A nanobody against a Planctomycetaceae SMI1/KNR4 family protein

The site on this SMI1/KNR4 family protein from Planctomycetaceae posed a problem of shape. Its strands and a nearby loop displayed isoleucine, valine and phenylalanine side chains, which offer no hydrogen bonds and must be recognized by fit. A binder had to cover them while leaving the neighbouring serines and backbone groups a partner or access to water.

Target sequence: MELDDIYEELLVLVSDYGAQVDTPIESEHFFEALIKEFDGTQSEFLLFVQDNLPNWYRSVPENGPNWIQDAEWQFHDGKPMLFLGEIKVPKSAGVFHDDAAVFIFLSESGISKSVIQVA

Starting nanobody (VHH): QVQLVETGGGLVQPGGSLKLSCAASGSISRFLLMGWYRQAPGKQRELVATMAIGGGYISEDSVKGRFTISRDNAKNTVYLQMNSLKPEDTAVYYCNALDLANLEEPYWGQGTQVTVSS

Backbone model:
Amino acid sequence: MELDDIYEELLVLVSDYGAQVDTPIESEHFFEALIKEFDGTQSEFLLFVQDNLPNWYRSVPENGPNWIQDAEWQFHDGKPMLFLGEIKVPKSAGVFHDDAAVFIFLSESGISKSVIQVA
Amino acid sequence: QVQLVETGGGLVQPGGSLKLSCAASGSISRFLLMGWYRQAPGKQRELVATMAIGGGYISEDSVKGRFTISRDNAKNTVYLQMNSLKPEDTAVYYCNALDLANLEEPYWGQGTQVTVSS
Repeated sequence: MELDDIYEELLVLVSDYGAQVDTPIESEHFFEALIKEFDGTQSEFLLFVQDNLPNWYRSVPENGPNWIQDAEWQFHDGKPMLFLGEIKVPKSAGVFHDDAAVFIFLSESGISKSVIQVA
Repeated sequence: QVQLVETGGGLVQPGGSLKLSCAASGSISRFLLMGWYRQAPGKQRELVATMAIGGGYISEDSVKGRFTISRDNAKNTVYLQMNSLKPEDTAVYYCNALDLANLEEPYWGQGTQVTVSS
């Protein structure tokens, strides 16, 4: 089975965790590697994904990221990073033309990544 | 008290390059955002690019592919590499930094002039 064969089903599952299938490219590679190593049917693979999503997409805040735009879960060394939290930047600060947030992620090795989204 | 010091502005021909630097005085390494704004004569100040701690960034559409923002967090310094400069890039470029501890009052530099003219 190929990623394109199950894309829509995967998208439904991962969107509940605030993630995308093919954004960033590391996410696409992550799922492609999982598919390549999996021995079973398409339905069995989707159950395997569903059961493992909470362990892959870990979040310090219980509800995960409150994305303003499309979800942009960050990856390091081929794996989803831990979501540490978001910092809201109000329009009144004069930095952006509208309300914004900075979403902060951490790898197991201590590398950080961030995403800026503006409303 | 933090002060932002810009360097690297100047006069350049169309198609040329400049690199702006902005160093924050002080030993604070907790700026959530460091970035660049510009103001051309008769226009409002506009965002050019800004970078968050952790490397996420936004740039204005008109500069994408030509300008690259980067940070050195150990030095509390933000850079703007400007390539393929056009006359419409002529402006005063201001450094901006938003302290993680005070999201209501960003710091501003005094600005550096960039002039693109033949």

Both the structures and the outcomes judged from them were computed, not measured. Numbering is sequential along each chain and follows no antibody scheme. Residues belong to the binder unless marked as the target's.

At the start, CDR1 lay against target I87, F96 and V102, and CDR3 against target I87, V89 and V95. CDR2 covered target F96, V102 and I116 and hydrogen-bonded to target S114, while framework Y37 and L47 met target V95 and F96, respectively. Each variant was made from, and compared with, the best design so far, called the reference.

1. G54Y placed an aromatic ring on a CDR2 glycine whose backbone had hydrogen-bonded to that of target S114. Predicted affinity rose, and the variant became the reference. Y54 kept that bond, added another from its backbone to the same serine, and packed against target I104, S112, K113 and S114. P106 also reached target A93. The newly covered surface probably outweighed the losses: the bonds from I53 and G56 to target S114, and the contact of A52 with target V102.

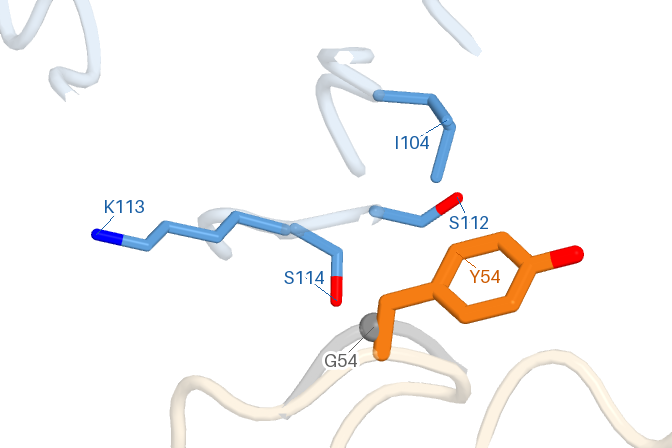
G54Y beside target I104, S112, K113 and S114, with the old residue in gray, the new side chain in orange and target residues in blue. Each close-up shows one of several predicted models, with close polar atoms joined by dashes; a bond that most other predictions lack is treated as absent in the text.

2. Y54L exchanged the CDR2 ring lying on target I104 and S112 to S114 for leucine, while L100F enlarged a CDR3 residue resting on target I87. Predicted affinity was far lower, and the reference stood. No reliable complex emerged, so the loss of one ring could not be separated from the addition of the other.

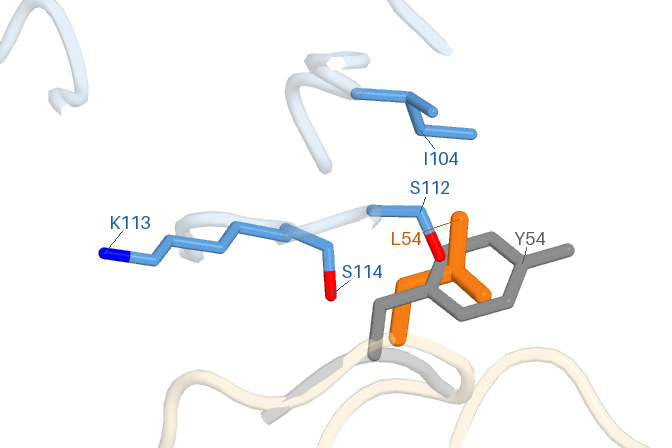
Y54L with target I104, S112, K113 and S114.

3. Y57F removed the hydroxyl from a CDR2 tyrosine that only grazed target I116. Predicted affinity was essentially unchanged, and the replacement was not kept. F57 made the same marginal contact, suggesting that the hydroxyl contributed little.

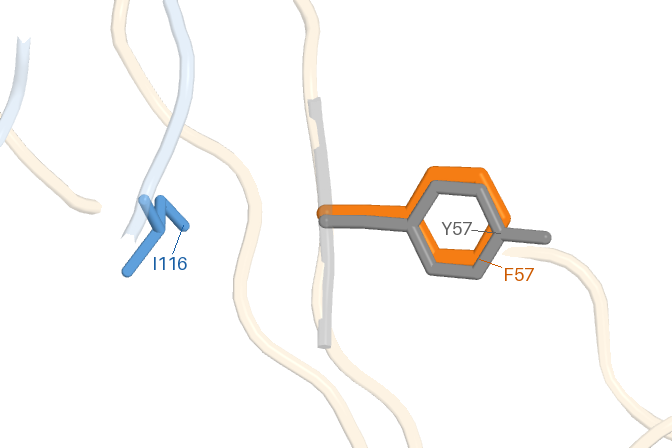
Y57F next to target I116.

4. A52Y enlarged a CDR2 alanine seated on target I116, and N96W a CDR3 asparagine in faint contact with target V95. Predicted affinity fell sharply, and neither was retained. The nanobody docked differently, with Y52 hydrogen-bonded to the backbone of target K88 and W96 against target I87 and I104. One or both rings may have been too large for the original arrangement.

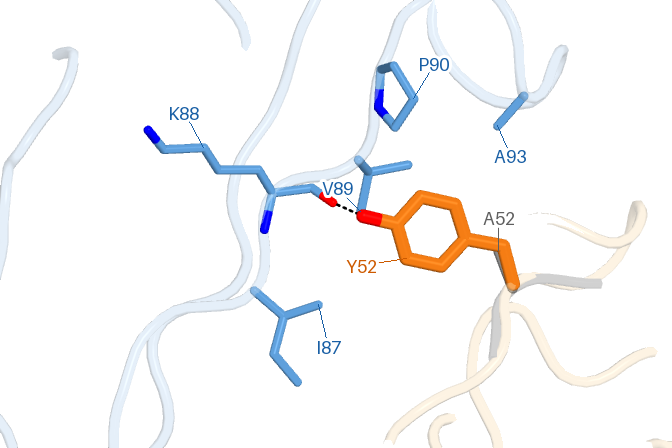
A52Y near target I87, K88, V89, P90 and A93, with the old binder laid onto the new pose.

5. L33I moved the branch point of a CDR1 side chain that touched target F96 and I116. Predicted affinity was lower, so leucine stayed. I33 met target F96 and V102, A52 regained target V102, and I53 and G56 again bonded to target S114. However, L47 left target F96 and Y54 lost one bond to target S114. Branching nearer the backbone seemed to shift the packing unfavorably across the interface.

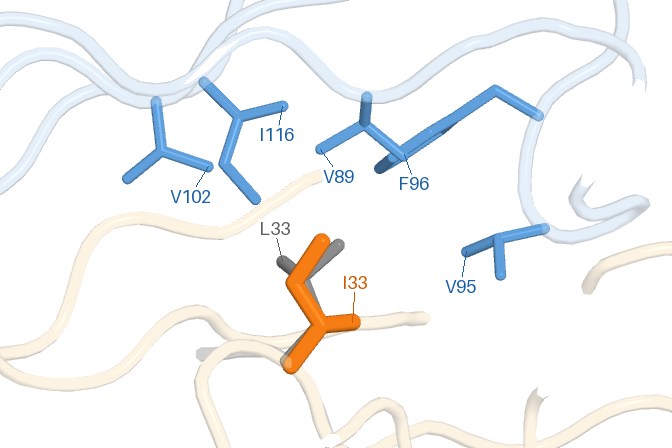
L33I among target V89, V95, F96, V102 and I116.

6. L100R introduced a positive charge where a CDR3 leucine lay on target I87. Predicted affinity held about level, and the reference was unchanged. R100 still packed on that isoleucine, plausibly using its hydrocarbon stem while the charged tip stayed in water.

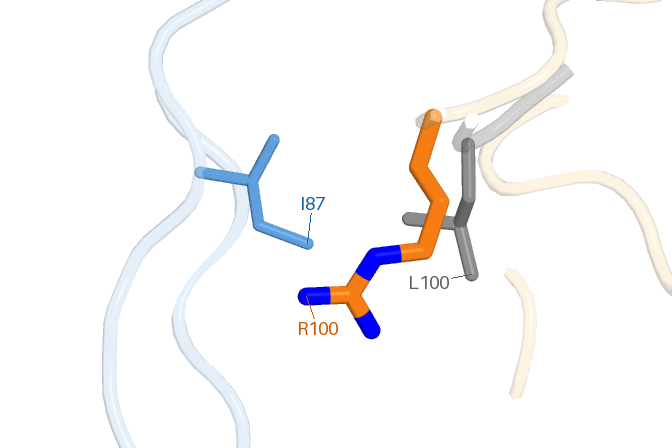
L100R beside target I87.

7. L32P replaced the CDR1 leucine covering target I87 and V102, and A52S added a hydroxyl to the CDR2 alanine on target I116. The pair gave much lower predicted affinity and was dropped. The binder could not be placed with confidence. Proline may have distorted CDR1, or serine may have been ill suited to a nonpolar contact.

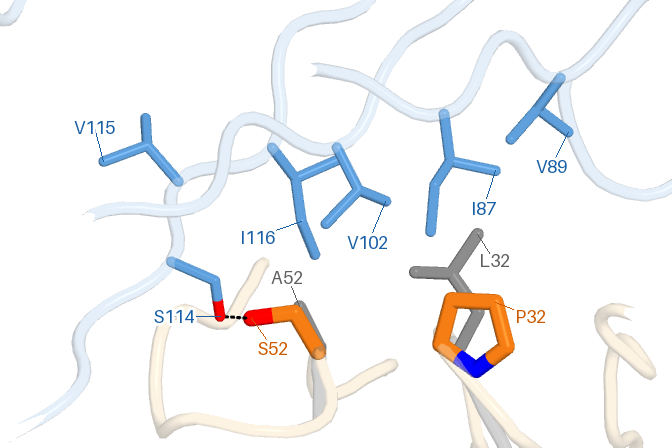
A52S and L32P with target I87, V89, V102 and S114 to I116.

8. N96F and E104L made two CDR3 positions hydrophobic. N96 had brushed target V95, and E104 had hydrogen-bonded to target S92. Predicted affinity fell steeply, leaving the reference in place. In a different binding orientation, F96 met target I104 and the backbone of L104 bonded to target S114. As in variant 4, an aromatic residue at position 96 accompanied a change of pose, hinting that bulk there disturbed the fit, though neither variant isolated it.

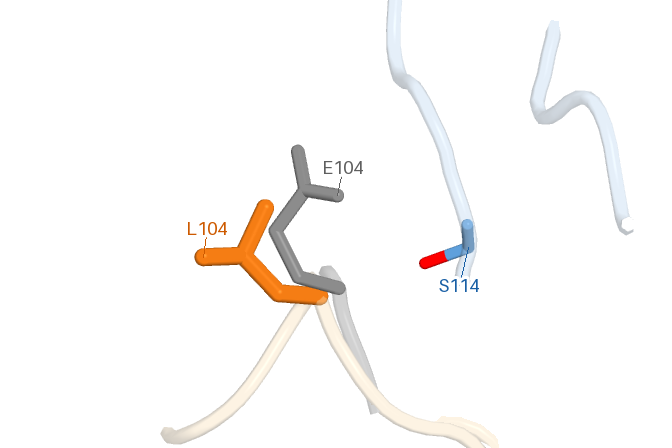
E104L and target S114, with the old binder superimposed on the new pose.

9. G55Q gave a side chain to a CDR2 glycine whose backbone bonded to target S114, and E104T shortened the CDR3 partner of target S92. Predicted affinity was much lower, and both were discarded. The complex was too uncertain to yield contacts. The CDR2 turn may have needed the flexibility of glycine, but the threonine could also have contributed.

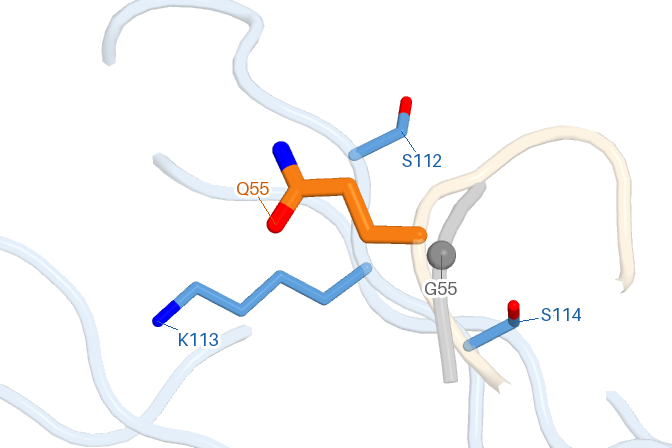
G55Q alongside target S112, K113 and S114.

10. G56L altered a CDR2 glycine that skimmed target S114 and I116, while E104P removed the CDR3 side chain bonded to target S92. A large fall in predicted affinity followed, and the reference remained. No dependable pose was found. Both replacements narrowed the backbone conformations available, which might have reshaped either loop.

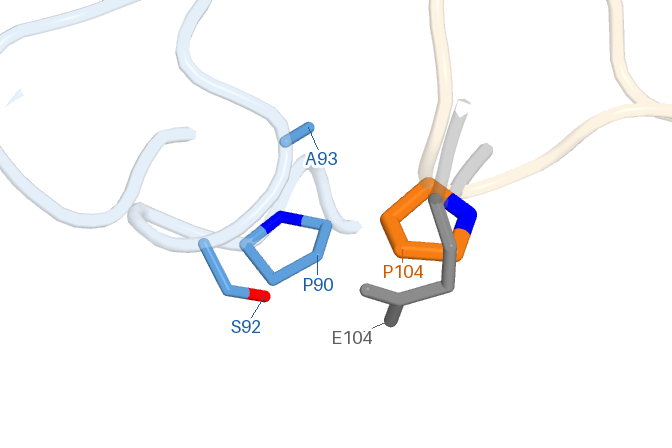
E104P near target P90, S92 and A93, with the variant laid onto the earlier design's pose.

11. I58W put a broad ring in place of the CDR2 isoleucine packed against target I116. Predicted affinity fell, and I58 was kept. W58 lay on target V118 instead, and Y37 gained a hydrogen bond to the backbone of target G94. These gains apparently did not repay the loss of a close fit between two isoleucines.

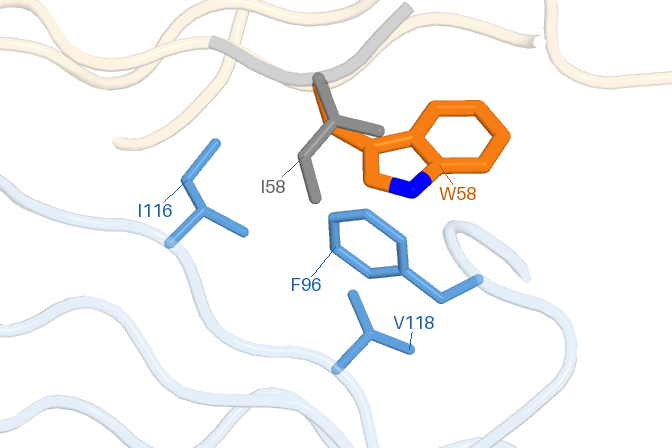
I58W with target F96, I116 and V118.

12. Y54R and I58M brought long, flexible side chains into CDR2, where Y54 had covered target I104 and S112 to S114, and I58 had met target I116. Predicted affinity was far below that of the reference, and neither was adopted. The binding geometry was unresolved. A positive charge near target K113 or looser packing at either position could have been responsible.

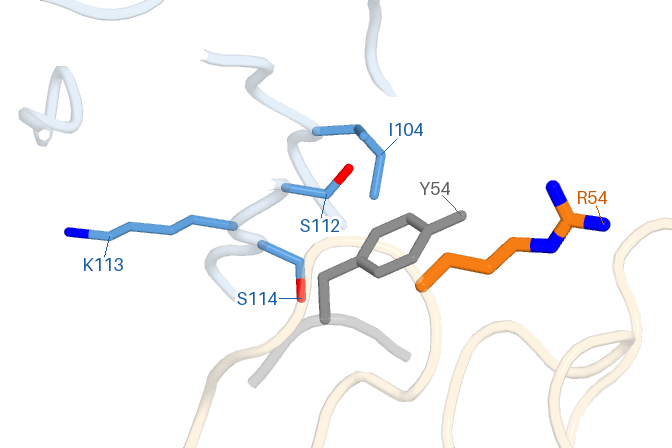
Y54R by target I104 and S112 to S114, with the variant placed in the earlier design's pose.

13. L32Y changed only the CDR1 leucine lying across target I87 and V102. Predicted affinity fell greatly, so L32 stayed. This single replacement was enough to leave the binder without a trustworthy pose. Tyrosine was probably too long, flat or polar for that aliphatic patch.

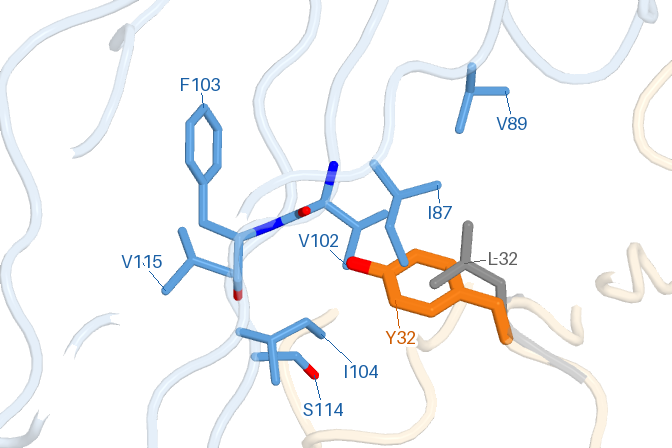
L32Y among target I87, V89, V102 and I104, with the variant overlaid on the earlier design's pose.

14. L100M and E104L changed the CDR3 residues that had packed on target I87 and hydrogen-bonded to target S92, respectively. Predicted affinity was higher, and both entered the reference. M100 only grazed target I87, and L104 lightly touched target P90, S92 and A93. These sparse contacts did not explain the gain, and neither replacement could be credited alone. The result did cast further suspicion on N96F in variant 8.

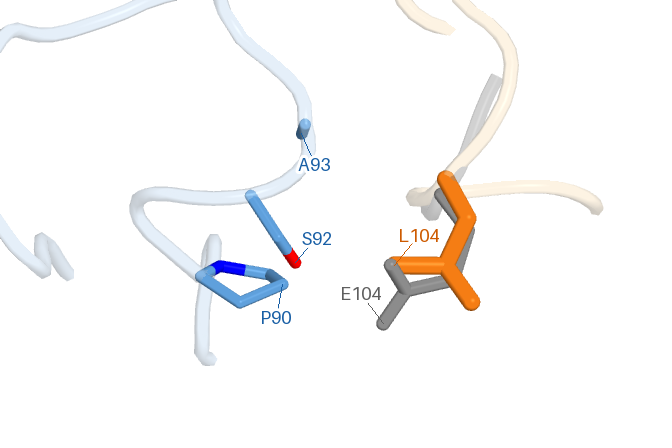
E104L beside target P90, S92 and A93.

15. M100I replaced the CDR3 methionine at the edge of target I87 with a β-branched residue. Predicted affinity was far lower, and methionine was retained. Yet I100 packed against target I87, and G56 gained a backbone bond to target S114, so the contacts did not account for the fall. Since leucine, arginine and methionine had all been tolerated, branching next to the backbone may have strained the loop.

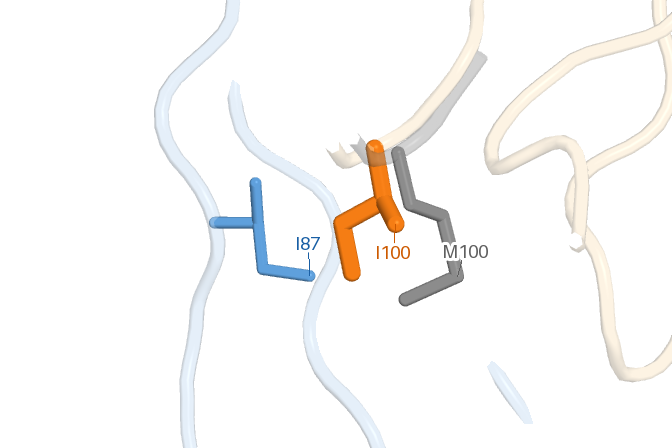
M100I next to target I87.

16. L32G removed the CDR1 side chain on target I87 and V102, and T50S took a methyl group from the CDR2 residue against target F96. Predicted affinity fell heavily, and the pair was set aside. The modelled complex was unreliable. Both replacements subtracted nonpolar surface, which would be expected to leave gaps over the hydrophobic site.

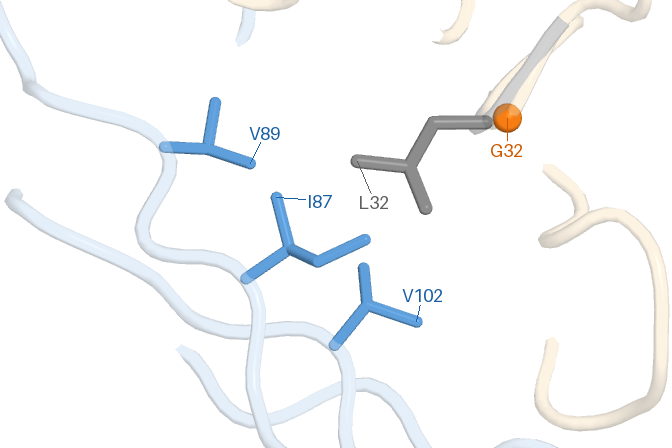
L32G with target I87, V89 and V102, the variant being laid onto the earlier design's pose.

17. Y54Q swapped the CDR2 ring over target I104 and S112 to S114 for an amide, and L103I reshaped a CDR3 leucine on target I87. The variant had much lower predicted affinity and went no further. Its placement on the target was uncertain. This again suggested that a nonaromatic side chain was a poor substitute for Y54, although a second replacement was present here, as in variants 2 and 12.

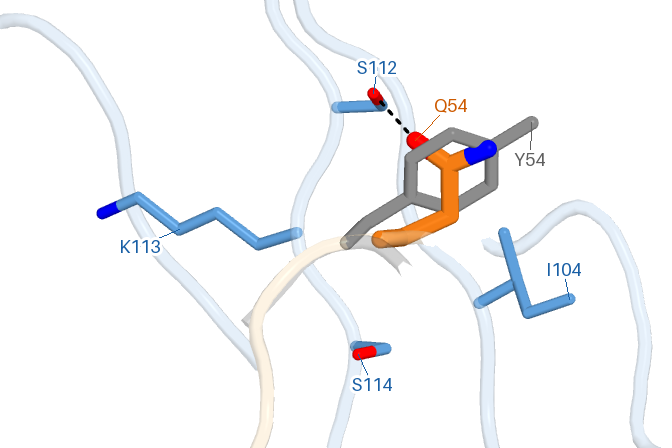
Y54Q with target I104, S112, K113 and S114.

18. L104E restored glutamate where leucine had skirted target P90, S92 and A93, and P106A replaced a CDR3 proline packed on target A93 and V95. Predicted affinity rose, making this the reference. E104 only brushed target S92 and A93, but A106 formed a backbone-to-backbone hydrogen bond with target A93, and L33 gained target V89. Unlike proline, alanine has a backbone NH to donate, which offered a plausible reason, though the two replacements were not tested apart.

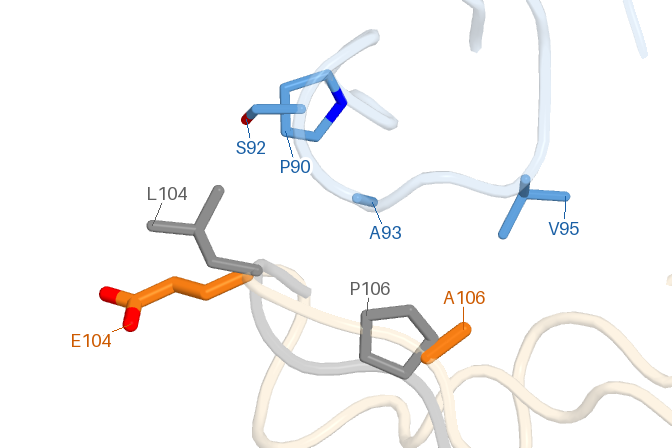
P106A and L104E near target P90, S92, A93 and V95.

19. I53V and G56H changed two CDR2 residues in slight contact with target S114, the glycine also grazing target I116. Predicted affinity was far lower, and neither was carried forward. V53 lightly touched target I104 and S114, while H56 packed on target V115 and I116 and bonded to the latter's backbone. The added contacts left the loss unexplained. As in variant 10, replacing G56 may have cost the loop a favorable shape.

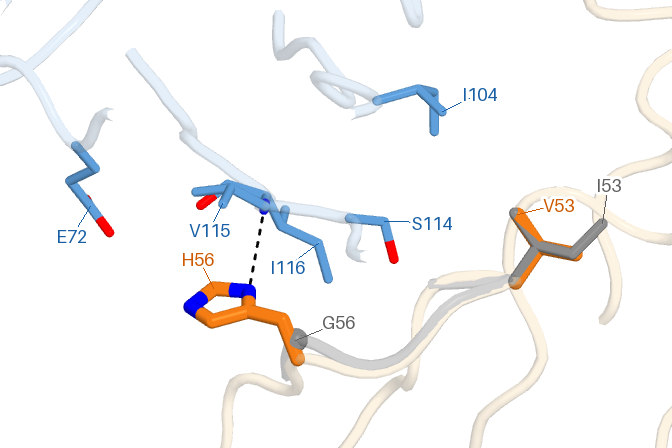
G56H and I53V with target E72, I104, S114, V115 and I116.

The best design was variant 18, whose predicted affinity was far higher than that of the start. It carried G54Y, L100M and P106A, with position 104 back at glutamate.

Final sequence: QVQLVETGGGLVQPGGSLKLSCAASGSISRFLLMGWYRQAPGKQRELVATMAIYGGYISEDSVKGRFTISRDNAKNTVYLQMNSLKPEDTAVYYCNALDMANLEEAYWGQGTQVTVSS

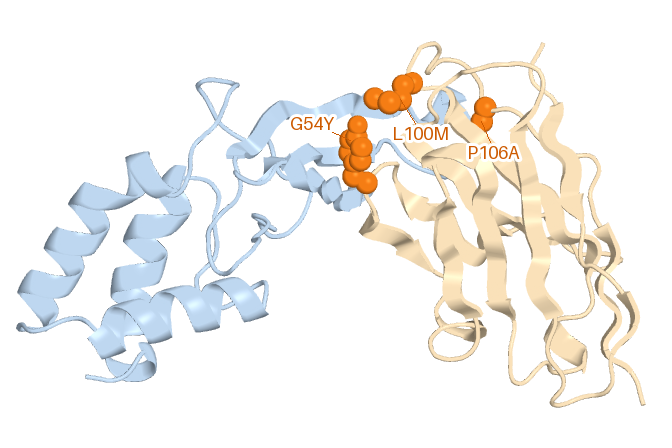
The final complex, with the target in pale blue, the binder in pale orange and the side chains that differ from the start as orange spheres.

The predictions favored a closely fitted, mostly aliphatic core. L32 and L103 covered target I87, L33 spanned target V89, F96, V102 and I116, and L98 met target V89 and V95. A small A52 and a branched I58 shared target I116, while Y37, L47 and T50 held the target's V95 and F96. Around this core they favored tyrosine at 54 over target I104 and S112 to S114, and backbone hydrogen bonds from Y54 and G55 to target S114 and from A106 to target A93. Position 57 could do without its hydroxyl, position 100 accepted leucine, arginine or methionine, and position 104 accepted glutamate or leucine.

The clearest things to avoid, each predicted to lower affinity on its own, were tyrosine at 32, tryptophan at 58 and isoleucine at 33 or 100. Less certainly, because the evidence came from paired replacements, the predictions also disfavored glycine or proline at 32, large rings at 52 or 96, loss of the ring at 54, and side chains on the glycines at 55 and 56.